Side-chain edits in a nanobody modelled against a Nocardiopsis acetyltransferase

The target is a GCN5-related N-acetyltransferase from Nocardiopsis.

Target sequence: MFVCQPLQRAHRTDSFSCGKEELDSWLRRSALHARANNTAATFVWCEEGSTEVAAYYSFTSMSLEREELPKTLARGSMHRIPAVLLARLALHTRYQGQGLGPVLLVDAFERALAGNQVFAVRFLVVDALDEDAHTFYEKHGFRGIPGSMRLYRKMSDIAKTLE

Starting nanobody, numbered sequentially along the chain: EVQLVESGGGVVQPGGSLRLSCAASGFNFRGSKMYWYRQAAGIERELIASIMLGIFKTYVDSVKGRFTISRDNSENTMYLQMNSLRAEDTGLYYCASREYGGDDSIGASKKYWGQGTLVTVSS

Predicted starting complex, target first:
Amino acid sequence: MFVCQPLQRAHRTDSFSCGKEELDSWLRRSALHARANNTAATFVWCEEGSTEVAAYYSFTSMSLEREELPKTLARGSMHRIPAVLLARLALHTRYQGQGLGPVLLVDAFERALAGNQVFAVRFLVVDALDEDAHTFYEKHGFRGIPGSMRLYRKMSDIAKTLE
Amino acid sequence: EVQLVESGGGVVQPGGSLRLSCAASGFNFRGSKMYWYRQAAGIERELIASIMLGIFKTYVDSVKGRFTISRDNSENTMYLQMNSLRAEDTGLYYCASREYGGDDSIGASKKYWGQGTLVTVSS
Repeated sequence: MFVCQPLQRAHRTDSFSCGKEELDSWLRRSALHARANNTAATFVWCEEGSTEVAAYYSFTSMSLEREELPKTLARGSMHRIPAVLLARLALHTRYQGQGLGPVLLVDAFERALAGNQVFAVRFLVVDALDEDAHTFYEKHGFRGIPGSMRLYRKMSDIAKTLE
Repeated sequence: EVQLVESGGGVVQPGGSLRLSCAASGFNFRGSKMYWYRQAAGIERELIASIMLGIFKTYVDSVKGRFTISRDNSENTMYLQMNSLRAEDTGLYYCASREYGGDDSIGASKKYWGQGTLVTVSS
């Protein structure tokens, strides 16, 4: 049904609409430049035989501050803990309401785990755009950071969830 | 209600080929991660291949380059093409699935198992 590929110039993004203008605009205007500049890695869903983007997610490298984590998870001499930010996760309105949100998230998890064989980061991090997104990530095992819309989850816990 | 039915097992000579099928019903096949497991006599069941969305495929090292996992969402069927079979490939082959995309959290998903299909590679 869907194929997932790194974003390429041939992918059609002009009609993408997920219901959040910030996410729609970023895909259309910024995603290819971010790939070219190595500031974000974007992956897209297309139906087989199509170049029209049905969904996408993006990763960027980041670090968490030790103060953002519970003391039981903050350890060592490092003040900043390497992590991967799942910066954006969006599904075209045409595909919403069909239970595909969790499937897209699992796709992103599998991609992050594959990449972790190279980068070896401890956490996957998300920044929720609104309360609905925050609730979605909490439902799927992310923990909120007090006072922010940021959530995190251990890469090892993600791996166990998908085994 | 959930059913996974394996077929295609049999007896084959070393170097031969078999194609296993897993027919699925009672769940959202396209939103599921699918697995092949193998159990040899006296050994615990081992994951040998998995597939998500037709793209994210994994293989245990001993089958890489010889086995190919695939799926057909229109037929609700997963396949395992097994080439260059060896005596150590003998065992009971199980299909398994995890359904995502329901109302429950990803962490609440459970594996469902088929009954297995026997593959015998005569040495």

All structures and outcomes described here are computed predictions, and none has been checked by experiment.

The first mutant has asparagine in place of Gly31 in the binder's CDR1, and its predicted affinity is higher. Glycine only grazes target Val103, whereas asparagine rests against it, probably filling vacant space. This becomes the running best.

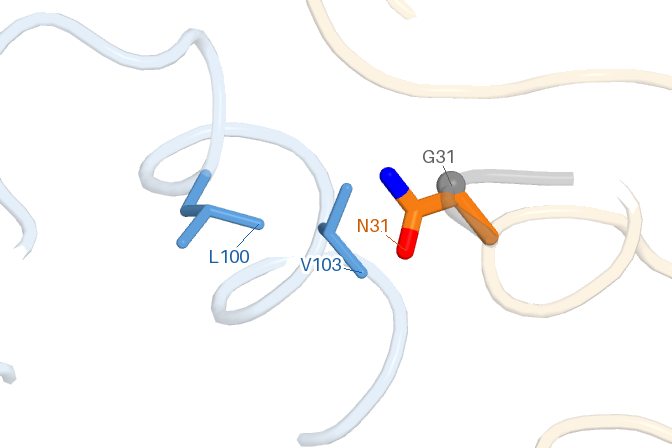
Asparagine in place of Gly31 near target Leu100 and Val103, with the old side chain gray, the new one orange and target residues blue. Dashes in these pictures mark polar contacts in a single prediction; some don't hold up in repeat predictions, and the text doesn't count them.

Leucine in place of Tyr100 and tyrosine in place of Ser105, both in CDR3, give much lower predicted affinity. The original residues lie against target Val106 and Lys139, respectively. The mutant cannot be placed reliably on the target, and neither edit can be blamed alone.

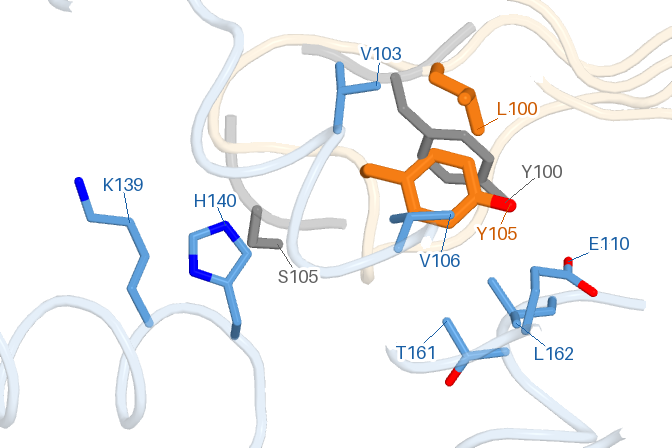
Leucine in place of Tyr100 and tyrosine in place of Ser105, with target Val106 and Lys139.

With tyrosine in place of Lys33 and phenylalanine in place of Tyr35 in CDR1, predicted affinity is far lower. Lys33 forms a salt bridge with target Glu110, and both original residues hydrogen-bond to the target's C-terminal backbone. No dependable complex emerges, but losing the charge and the hydroxyl plausibly removes these anchors.

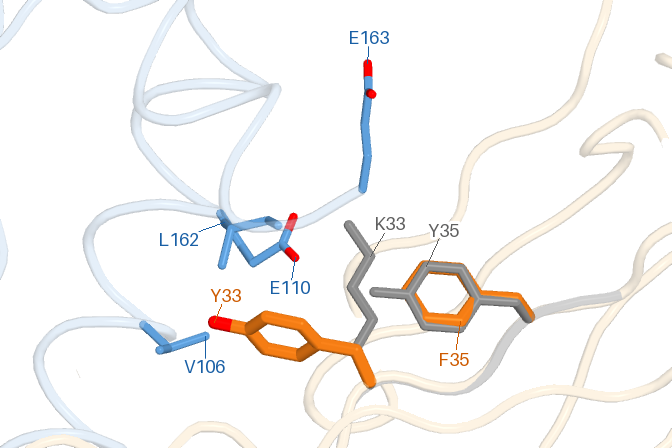
Tyrosine in place of Lys33 and phenylalanine in place of Tyr35, overlaid on the earlier pose beside target Glu110, Leu162 and Glu163.

Valine in place of Ile55 in CDR2 and tyrosine in place of Gly107 in CDR3 leave predicted affinity about the same. Valine loosens the contact with target Cys4, while tyrosine reaches target His140, Gly141 and Thr161 and hydrogen-bonds to Arg153. The effects may cancel or both be small, and neither edit is kept.

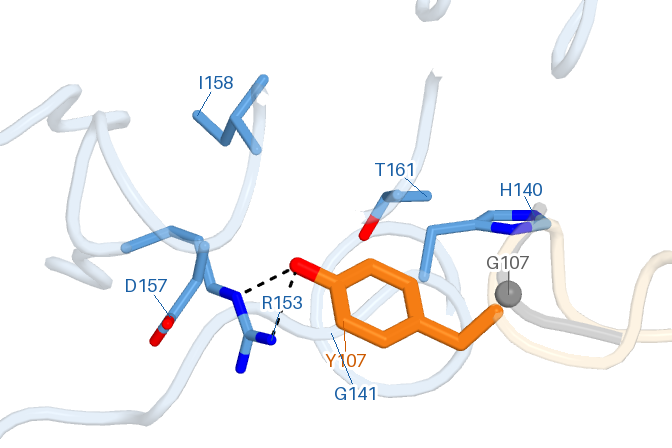
Tyrosine in place of Gly107, with target His140, Gly141, Arg153 and Thr161.

Tyrosine in place of Asn31, paired with lysine in place of Met52 in CDR2, lowers predicted affinity sharply. Asn31 meets Val103, and Met52 meets Val106 and Glu110, along a target helix. The mutant's position is uncertain, so crowding by the ring and burial of a charge are only possible explanations.

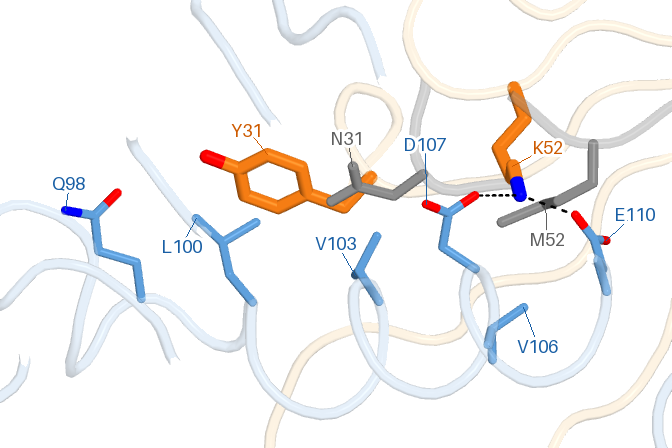
Tyrosine in place of Asn31 and lysine in place of Met52, with target Val103, Val106 and Glu110.

Aspartate in place of Ile55 raises predicted affinity and is carried forward. The residue's contact shifts from Cys4 to Val3 on the target's N-terminal strand, and binder Leu53 gains contact with target Phe2. The benefit may come from how CDR2 settles, since aspartate shows no salt bridge.

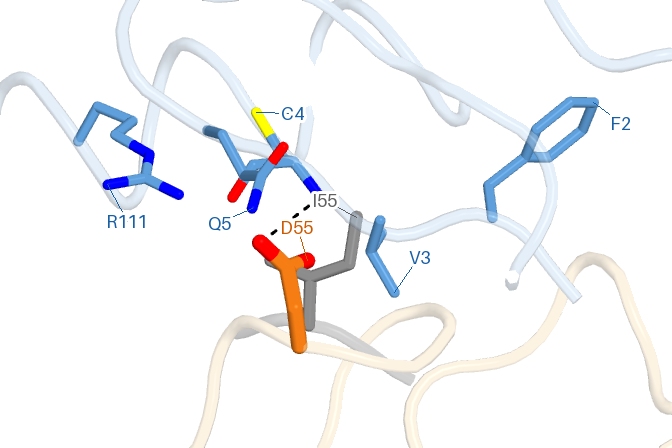
Aspartate in place of Ile55 beside target Phe2, Val3 and Cys4, with the old binder overlaid on the new pose.

For valine in place of Asp55 and proline in place of Phe56, predicted affinity is much lower. In the running best, Asp55 touches target Val3 and the Phe56 ring lies against target Glu110 and Arg111. Without a trustworthy model of the mutant complex, the loss cannot be traced to either CDR2 edit.

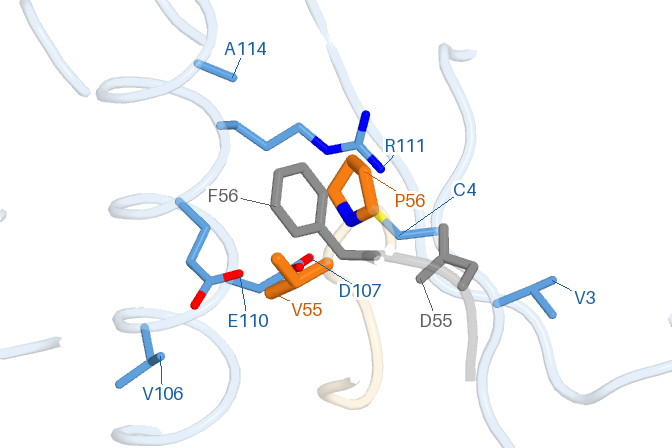
Valine in place of Asp55 and proline in place of Phe56, overlaid on the earlier pose near target Val3, Glu110 and Arg111.

Leucine in place of Ser105 makes predicted affinity far lower. Both side chains touch target Lys139, so the local contacts do not explain the drop. Farther away, binder Leu53 trades target Phe2 and Val103 for Asp107, hinting that the larger residue shifts the binder.

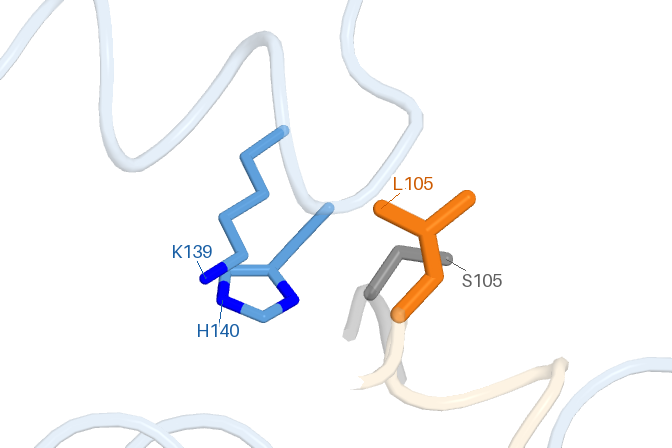
Leucine in place of Ser105, with target Lys139 and His140.

With isoleucine in place of Gly107, predicted affinity is higher, and the mutant becomes the running best. Glycine scarcely reaches target Thr161, whereas isoleucine sits against target Gly141. Binder Lys33 and Tyr100 also gain hydrogen bonds to the backbone of target Leu162 and Thr161, so the branched side chain may steady this region.

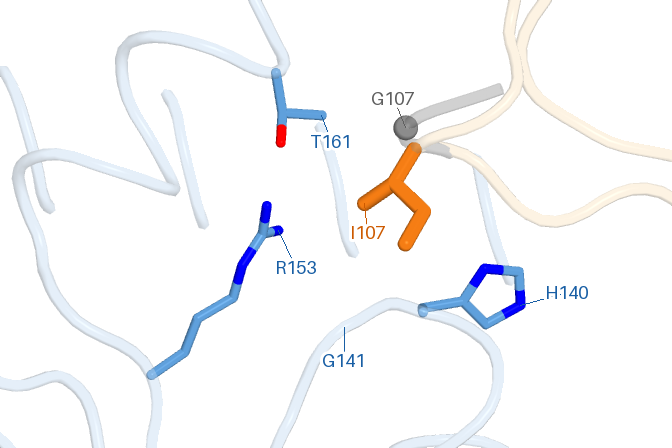
Isoleucine in place of Gly107, with target His140, Gly141 and Thr161.

Tryptophan in place of Ile107 leaves predicted affinity essentially unchanged. Its ring extends beyond target Gly141 to Arg153, Asp157, Ile158 and Thr161, and hydrogen-bonds to the His140 backbone. Binder Tyr100 and Gly102 lose hydrogen bonds, however, which may offset the broader contact. Isoleucine stays.

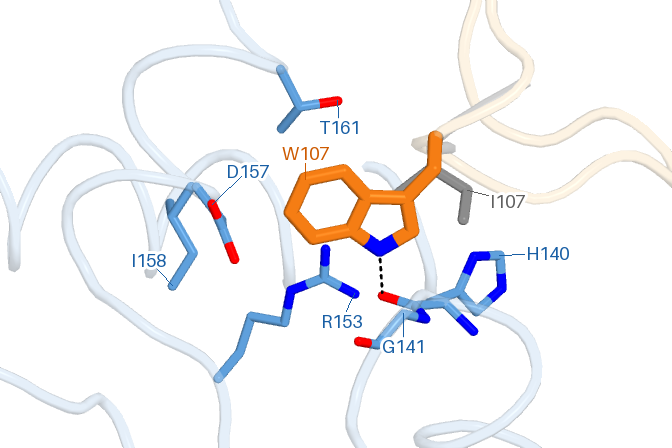
Tryptophan in place of Ile107, with target His140, Arg153, Asp157 and Ile158.

Leucine in place of both Asn31 and Met52 gives higher predicted affinity. Leu31 keeps the contact with target Val103 and adds Gly99 and Leu100, while Leu52 keeps target Val106 and adds Asp107. Aliphatic side chains appear to suit this largely nonpolar helical surface. Both edits are kept, though their separate contributions are unknown.

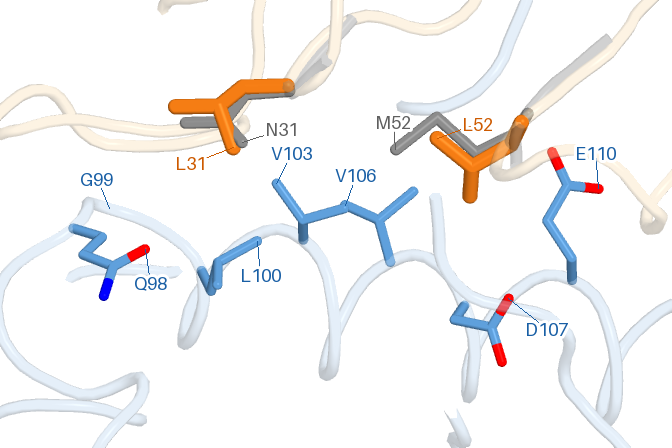
Leucine in place of Asn31 and Met52, with target Gly99, Leu100, Val103, Val106 and Asp107.

Isoleucine in place of Leu53 and alanine in place of Gly54 make little difference to predicted affinity. Ile53 retains target Phe2, Trp45 and Val103 but loses Asp107. Where glycine brushes target Phe2, alanine meets Trp45 and forms a backbone hydrogen bond with Cys4. This CDR2 pair is not retained.

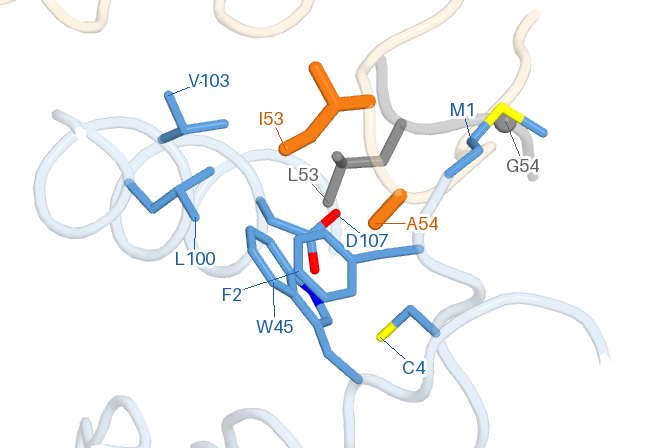
Isoleucine in place of Leu53 and alanine in place of Gly54, with target Phe2, Cys4 and Trp45.

Leucine in place of Ser105, now on the newer running best, again gives much lower predicted affinity. Here serine hydrogen-bonds to the backbone of target Lys139, which leucine's side chain cannot do. The bond from binder Asp103 to that lysine also disappears, suggesting a disturbed loop.

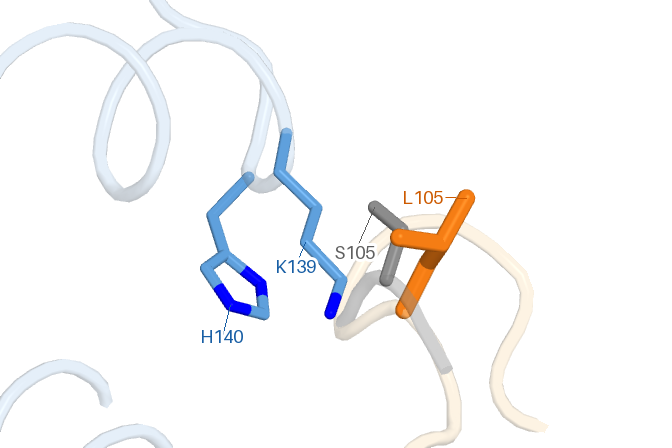
Leucine in place of Ser105, beside target Lys139 and His140.

With threonine in place of Ser105, predicted affinity is lower. Threonine still touches target Lys139 but loses the hydrogen bond despite having a hydroxyl. Its extra methyl group may prevent the necessary orientation.

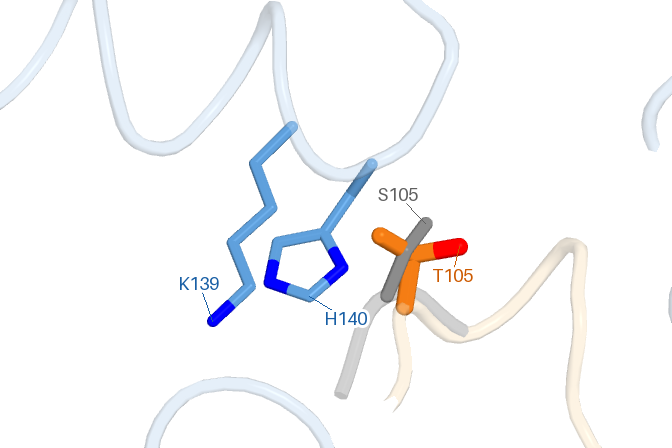
Threonine in place of Ser105, with target Lys139 and His140.

Phenylalanine in place of Leu31 and leucine in place of Ser105 lower predicted affinity greatly. Phe31 keeps target Leu100 and Val103 but loses Gly99, and Leu105 lacks the hydrogen bond to target Lys139. Because Leu105 is so costly alone, the result says little about phenylalanine.

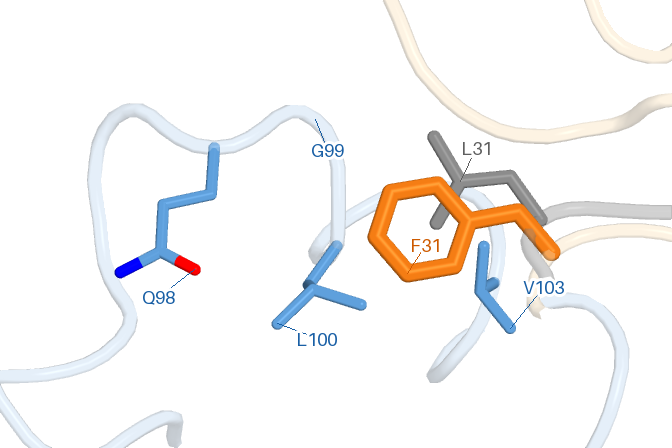
Phenylalanine in place of Leu31, with target Gly99, Leu100 and Val103.

Tyrosine in place of Arg98 in CDR3 yields far lower predicted affinity. Either residue hydrogen-bonds to the backbone of target Glu163, but binder Arg30 and Lys33 lose their bonds to target Gln98 and Leu162. Arginine's positive charge probably suits the acidic end of the target chain better than a neutral ring.

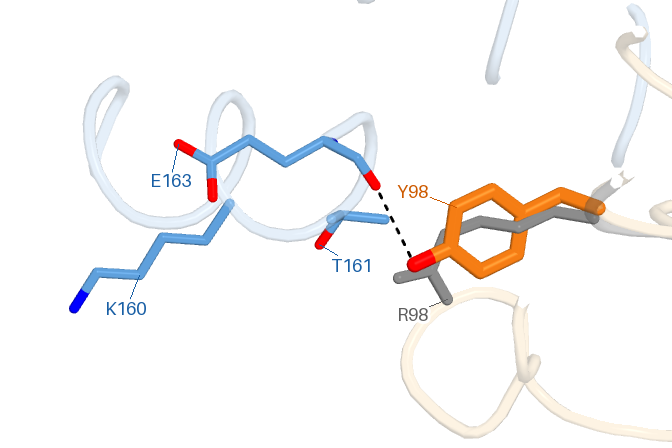
Tyrosine in place of Arg98, with target Lys160, Thr161 and Glu163.

With isoleucine in place of Leu53 and proline in place of Phe56, predicted affinity is higher, and both edits are kept. Ile53 exchanges target Val103 and Asp107 for Val3 and Cys4 while retaining Phe2 and Trp45. Proline gives up phenylalanine's packing against target Glu110 and Arg111, yet the backbone of binder Asp55 now hydrogen-bonds to that of target Phe2 and Cys4. Together the edits may shape CDR2 to pair with this strand. Each appears earlier with another partner and no gain, so context seems to matter.

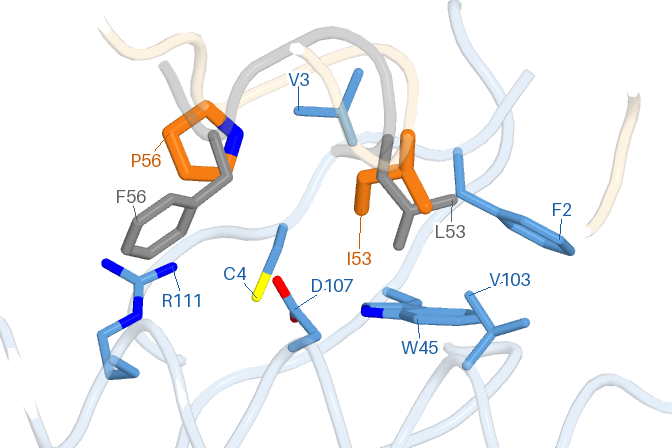
Isoleucine in place of Leu53 and proline in place of Phe56, with target Phe2, Val3, Cys4, Trp45 and Arg111.

This last mutant is the best overall, with predicted affinity far higher than that of the starting nanobody. It differs from the start at Leu31, Leu52, Ile53, Asp55, Pro56 and Ile107.

Final sequence: EVQLVESGGGVVQPGGSLRLSCAASGFNFRLSKMYWYRQAAGIERELIASILIGDPKTYVDSVKGRFTISRDNSENTMYLQMNSLRAEDTGLYYCASREYGGDDSIIASKKYWGQGTLVTVSS

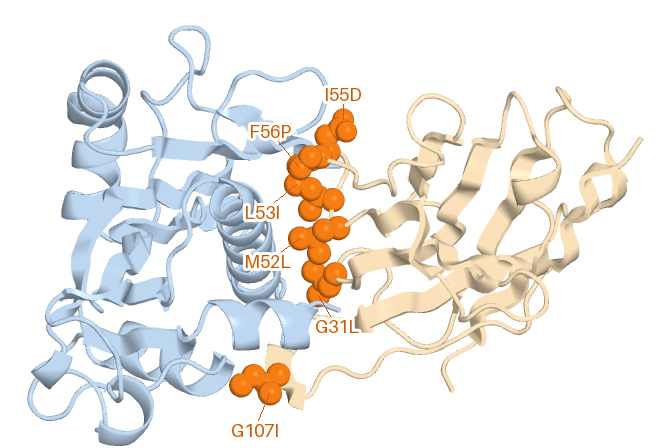
The final complex, with the target pale blue, the binder pale orange and side chains that differ from the start as orange spheres.

The predictions favor a binder that combines aliphatic packing with hydrogen bonds to the target's backbone. Leucines at binder positions 31 and 52 cover the target helix around Leu100, Val103 and Val106. In CDR2, Ile53, Asp55 and Pro56 are favored as a set, with isoleucine against target Phe2 and Trp45 and the loop's backbone paired to the N-terminal strand. In CDR3, Tyr100 and Ile106 lie on target Val106, while position 107 does better with isoleucine than glycine and gains nothing further from tryptophan.

The favored polar anchors are binder Lys33 opposite target Glu110, binder Arg98 at the target's C-terminus, and the small hydroxyl-bearing Ser105 beside target Lys139. The predictions argue against enlarging Ser105 or putting tyrosine at position 98. They also disfavor the binder pairs Tyr33 with Phe35, Tyr31 with Lys52, and Val55 with Pro56, although the cost of each member remains unresolved.